User: The target is a Rid family hydrolase from Ramlibacter: MSRIERLPARAPGRSGGSAYKDLVFAVATADDRSVGLKGQAAQALAKIGELLMAQGSDRARILTASVYLADISQKADFEAAWSEWVTADPAEWPMRSCVQAGLPPGILVEVVAAGVRSAPVE
The starting binder is a nanobody: EVQLVESGGGLVQAGGSLRLSCAASGSTSISLVTRWYRQAPGKQRELVASIYLGGRTEYVDSVKGRFTISRDNAENTLYLQMNSLKPEDTAVYYCWDFVFNRGFAKYWGQGTQVTVSS

This is the structural model for those sequences.
Amino acid sequence: MSRIERLPARAPGRSGGSAYKDLVFAVATADDRSVGLKGQAAQALAKIGELLMAQGSDRARILTASVYLADISQKADFEAAWSEWVTADPAEWPMRSCVQAGLPPGILVEVVAAGVRSAPVE
Amino acid sequence: EVQLVESGGGLVQAGGSLRLSCAASGSTSISLVTRWYRQAPGKQRELVASIYLGGRTEYVDSVKGRFTISRDNAENTLYLQMNSLKPEDTAVYYCWDFVFNRGFAKYWGQGTQVTVSS
């Protein structure tokens, strides 16, 4: 029977990542809120990459990414960080949604990603 | 801070076996992924094997069926059992640990030499 696997909780009531079978999920925001959107996006995306790797995936294996911006008029700054982070191979580019949402004070972006694990090798 | 120390390398004839160990010491941390890498002379460092928090393992194709990665949580030690060794397995073997404590951190060991003679 397959179990839900979870990364250790970083805050009460929630985890930064979970997995079921080959599907893995990650969520991240920036730790340093003192920088602008491009900087916060770079931090959030780096954490997504680490959370995926911790669960047997990577940025080349993302199915979907949901991006929430505090201010959608700043989307170009997010796009700059995304372009530097995403793989160079278009065959690996995820489905992506990028929309405006209410976020806690100081948080300019939140990223949720779902990906697949590398095939297990027995 | 975590420190990683490899041991168990040496000279072995083709067809032989070695067991590498990687002892972790330092602050309390939760290992999310631990791996063995190797670097042959003149080549880039390559991934050999991974073991994940839930016990899942992954291997590079060239070592499948010959190498087994494992972890002893009680002794905080990572192992690589290497059987049916070939001259092409000659390399410096490094352990690598991806941990969570107050944040994410990655640590490398210093490496241990494995030499397989024909």
Where does it sit?

Reply: On the target's helical stretch from Glu50 to Gln55 and nearby loops, including Pro8, Arg10 and Arg117. Structures and binding outcomes here are computed, not measured. Nanobody numbering is simply sequential.

User: In the binder's CDR2, Tyr52 rests on target Ala54, Gln55 and Gly56. Weaker or stronger with tyrosine 52 to asparagine?

Reply: Much weaker, by prediction. No reliable pose emerges. Asparagine probably cannot cover the helix end as the broad ring does.

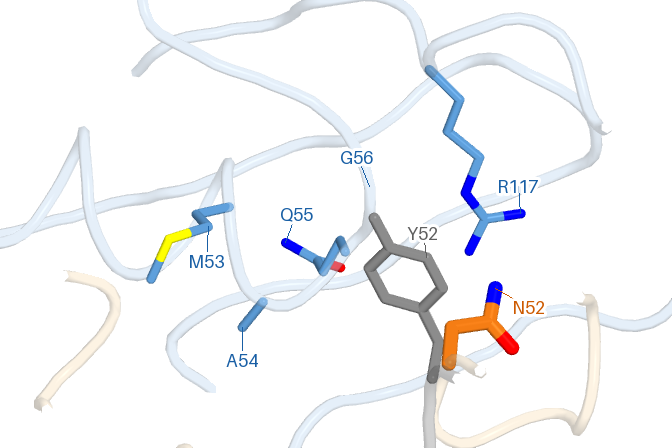
Tyrosine 52 to asparagine, overlaid on the reference pose near target Ala54, Gln55 and Gly56, with the old side chain gray, the new orange and target residues blue. Each close-up shows one of several predicted models, with close polar atoms joined by dashes; the discussion ignores those that don't recur across predictions.

User: Binder Trp96, in CDR3, touches target Met53. Briefly: tryptophan 96 to methionine and binding?

Reply: The change is predicted to impair it, leaving the pose uncertain. A flexible chain may support this nonpolar contact less well than a rigid ring.

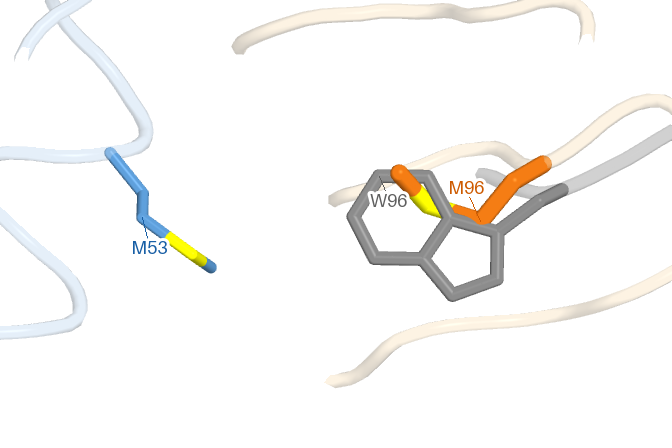
Tryptophan 96 to methionine, with target Met53.

User: CDR3's Lys106 grazes target Glu50 and Met53. Is binding gained or reduced with lysine 106 to arginine?

Reply: Gained, computationally, so this mutant becomes the reference. Arg106 forms a salt bridge with target Glu50, while binder Arg35 loses contact with target Met53. Arginine's longer, forked end may meet the carboxylate more favorably.

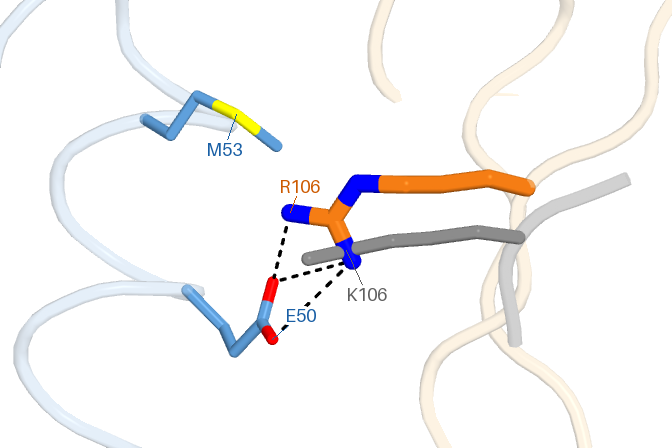
Lysine 106 to arginine, with target Glu50 and Met53.

User: CDR2's Arg56 hydrogen-bonds to target Gln55's backbone and lies against target Arg117, a like charge. Weaker or stronger with arginine 56 to serine?

Reply: Predicted to be far weaker, without a dependable pose. Arginine's reach and packing apparently outweigh any repulsion.

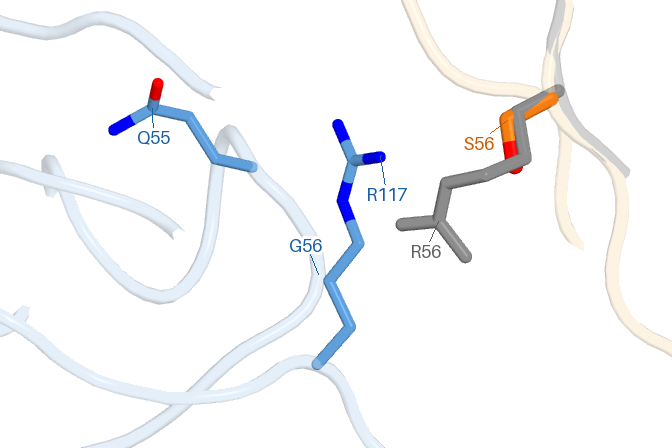
Arginine 56 to serine, overlaid on the reference pose near target Gln55 and Arg117.

User: CDR1's Leu32 contacts target Pro8 and Ala54. What does leucine 32 to tyrosine do to binding?

Reply: It severely impairs predicted binding, and the placement becomes doubtful. Tyrosine may be too bulky for the space between those residues.

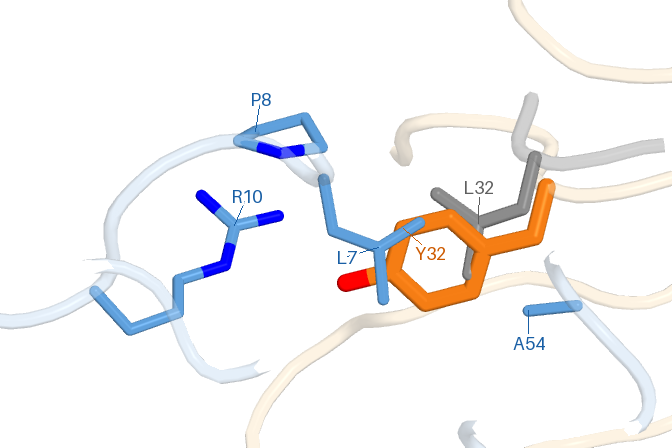
Leucine 32 to tyrosine, with target Pro8 and Ala54.

User: Binder Leu53, in CDR2, leans on target Pro8. Is binding gained or reduced with leucine 53 to tryptophan?

Reply: A gain is predicted, and the reference now carries Trp53 alongside Arg106. Trp53 covers target Leu7 and Pro8 and hydrogen-bonds to target Arg6's backbone. The larger ring probably makes fuller use of this loop.

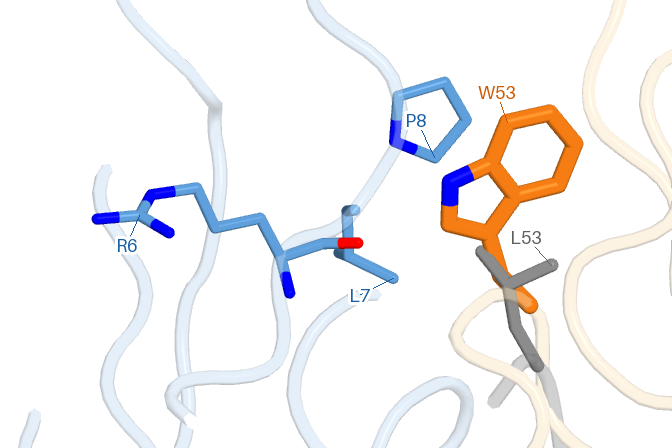
Leucine 53 to tryptophan, with target Arg6, Leu7 and Pro8.

User: CDR3's Phe98 lies across target Glu50, Met53 and Ala54. Weaker or stronger with phenylalanine 98 to threonine?

Reply: Far weaker in the model, with no trustworthy pose. Small, polar threonine likely leaves that helix face uncovered.

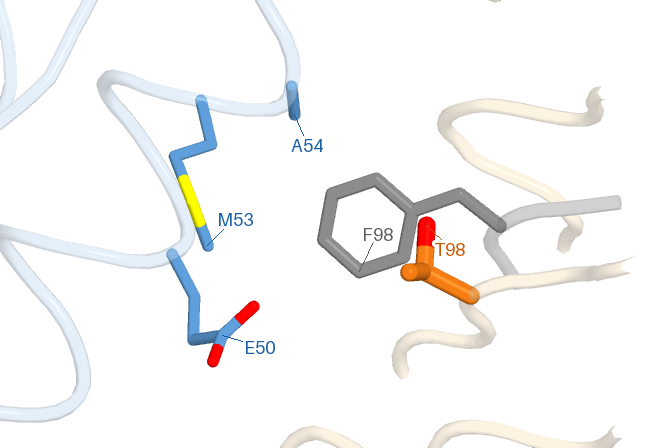
Phenylalanine 98 to threonine, with target Glu50, Met53 and Ala54.

User: CDR3's Phe104 sits against target Glu50 and Leu51. Briefly: phenylalanine 104 to asparagine and binding?

Reply: Expected binding suffers greatly, and the pose is unresolved. Losing the ring's broad surface is the likely cause.

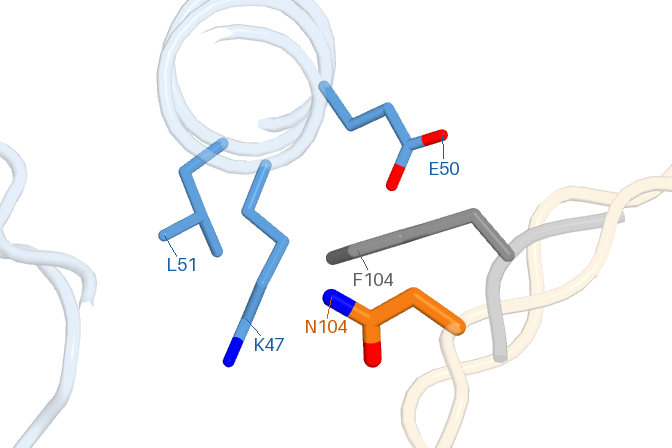
Phenylalanine 104 to asparagine, with target Glu50 and Leu51.

User: At that same contact, is binding gained or reduced with phenylalanine 104 to leucine?

Reply: Sharply reduced, by prediction, again without a reliable pose. Leucine is nonpolar too, so the ring's size or flatness seems to matter.

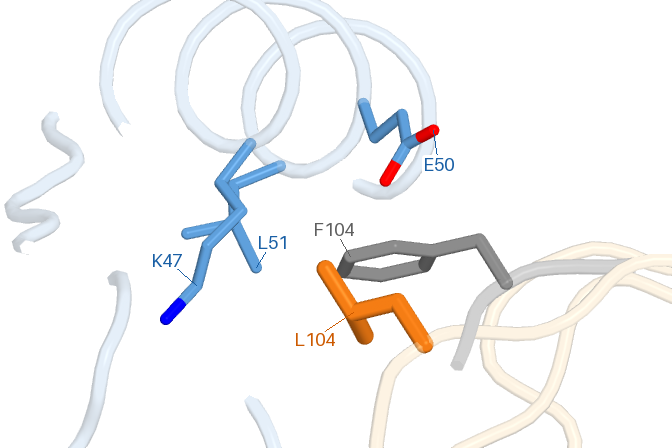
Phenylalanine 104 to leucine, with target Glu50 and Leu51.

User: Binder Arg106 pairs with target Glu50. Weaker or stronger with arginine 106 to lysine, now that binder Trp53 is present?

Reply: Much weaker, as computed. Yet Lys106 keeps the salt bridge and also touches target Met53, so the contacts don't explain the drop.

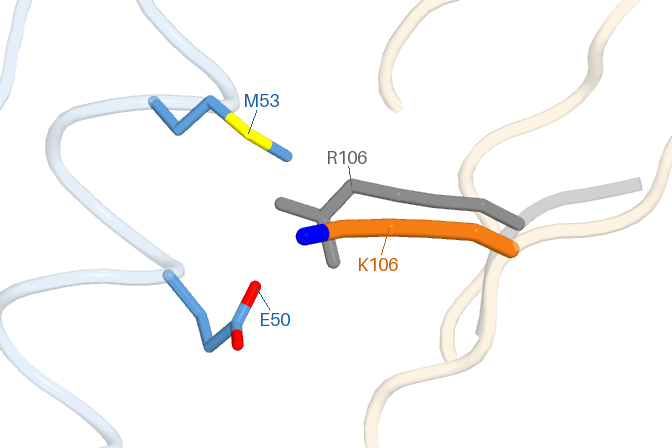
Arginine 106 to lysine, with target Glu50 and Met53.

User: CDR1's Ile30 meets target Pro8. How does isoleucine 30 to glycine affect binding?

Reply: It impairs modelled binding. Gly30 only brushes target Arg10, though binder Trp96 regains contact with target Met53. Lost packing on the proline, or a looser loop, may be responsible.

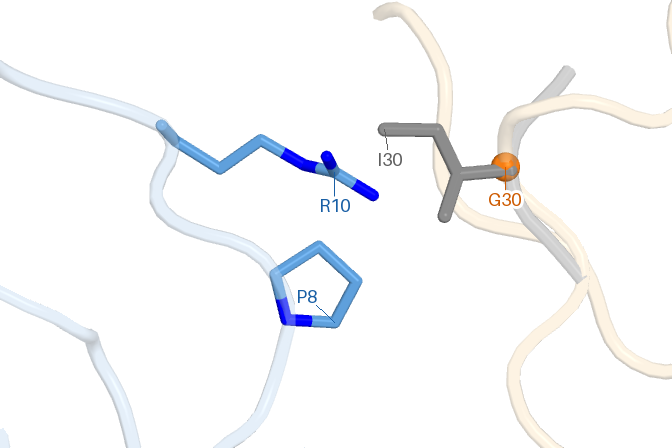
Isoleucine 30 to glycine, with target Pro8 and Arg10.

User: In the current reference, binder Arg56 still lies against target Arg117. Is binding gained or reduced with arginine 56 to lysine?

Reply: The prediction is a large reduction, with an uncertain pose. Since both serine and lysine fall short, arginine's flat end group may matter, perhaps by stacking on the target's arginine.

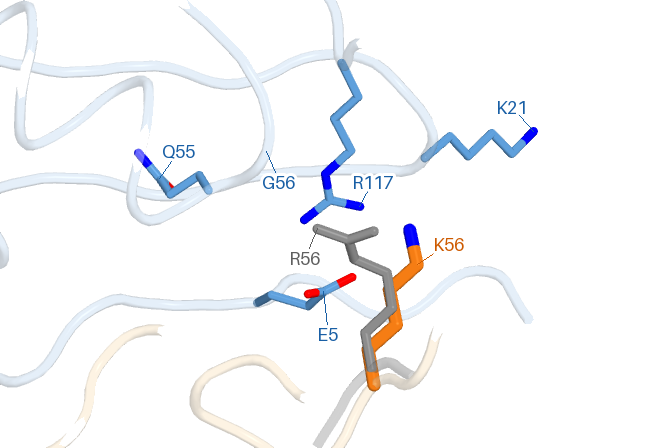
Arginine 56 to lysine, with target Gln55 and Arg117.

User: CDR1's Val33 touches target Ala54. Weaker or stronger with valine 33 to alanine?

Reply: Predicted to be much weaker. Ala33 makes no lasting target contact, presumably because it is too short.

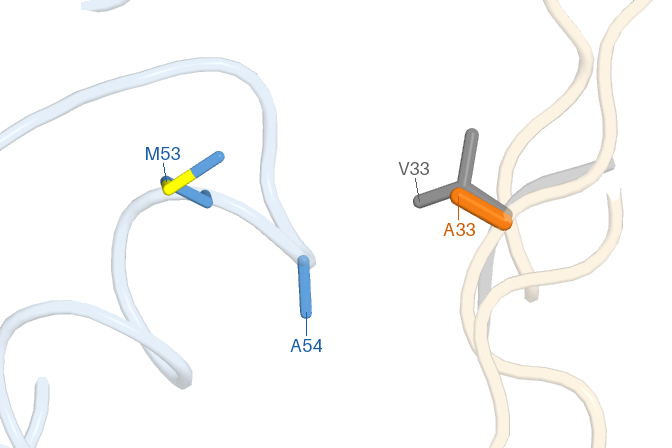
Valine 33 to alanine, with target Met53 and Ala54.

User: Binder Arg106 has its salt bridge to target Glu50. Briefly: arginine 106 to glutamate and binding?

Reply: Computed binding falls steeply. Glu106 holds no stable contact, and binder Val33 loses target Ala54. The two glutamates probably repel each other.

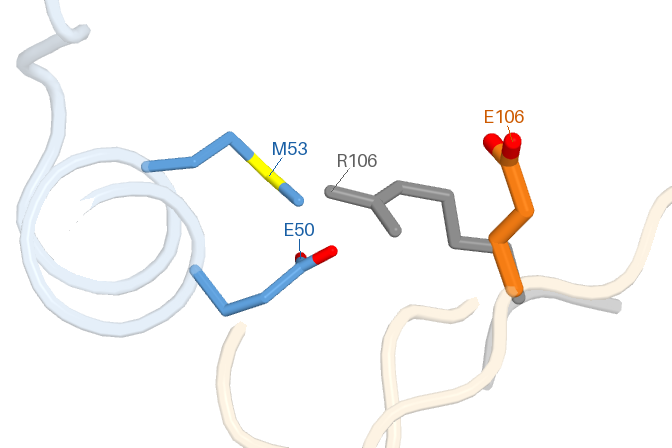
Arginine 106 to glutamate, with target Glu50 and Met53.

User: CDR2's Gly54 has no consistent target contact. Is binding gained or reduced with glycine 54 to alanine?

Reply: Gained, in the model, and this mutant becomes the reference. Binder Ala54 rests against target Glu5. Its methyl group may fill a small gap or steady the loop.

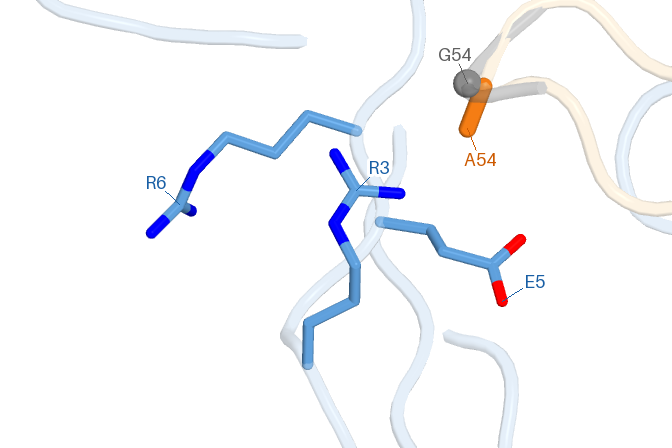
Glycine 54 to alanine, with target Glu5 and Arg6.

User: Binder Ile30 still meets target Pro8. Weaker or stronger with isoleucine 30 to leucine?

Reply: Weaker, by prediction. Leu30 also touches that proline, so contacts alone give no explanation. With glycine also worse, isoleucine's particular branching may suit the spot.

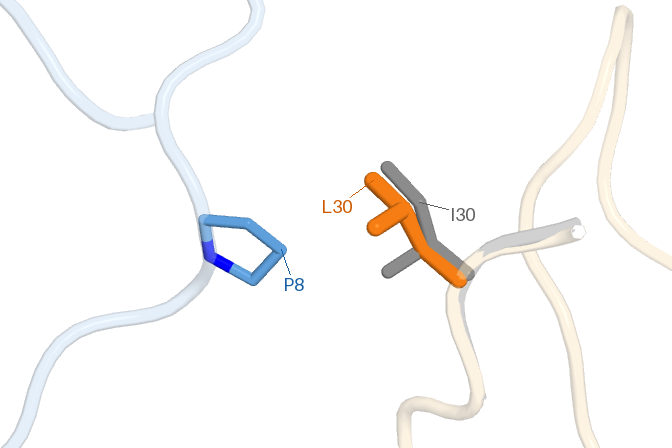
Isoleucine 30 to leucine, with target Pro8.

User: Which design comes out best?

Reply: The one combining lysine 106 to arginine, leucine 53 to tryptophan and glycine 54 to alanine. Its predicted binding is far better than the starting binder's, with moderate confidence in the interface.

Its sequence is: EVQLVESGGGLVQAGGSLRLSCAASGSTSISLVTRWYRQAPGKQRELVASIYWAGRTEYVDSVKGRFTISRDNAENTLYLQMNSLKPEDTAVYYCWDFVFNRGFARYWGQGTQVTVSS

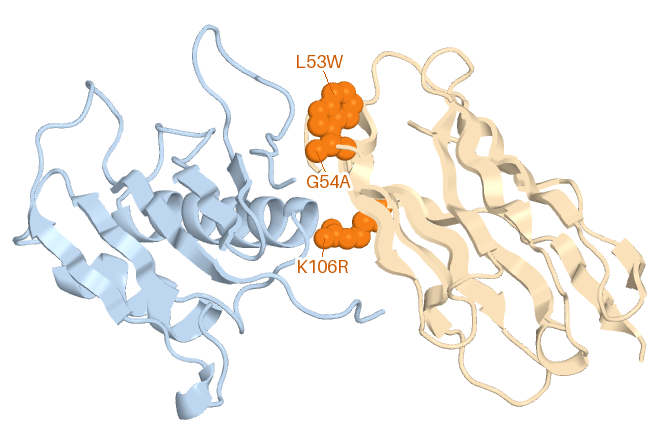
The whole final complex, with the target pale blue, the binder pale orange and the changed side chains as orange spheres.

User: What does this target want from a binder?

Reply: The predictions favor aromatic cover for the target's helix, from binder Tyr52, Phe98 and Phe104, with binder Val33 reaching target Ala54. They prefer tryptophan to methionine at binder position 96, although it lacks a steady contact in the final design.

Around target Pro8, they favor binder Ile30, Leu32 and the larger Trp53, with binder Ala54 beside target Glu5. They also favor arginine at binder position 106, facing target Glu50, and at 56, against target Arg117.

On this evidence, avoid shrinking the aromatic residues or Val33, replacing Ile30 with glycine or leucine, putting tyrosine at 32, swapping either arginine for lysine, or placing a negative charge opposite target Glu50.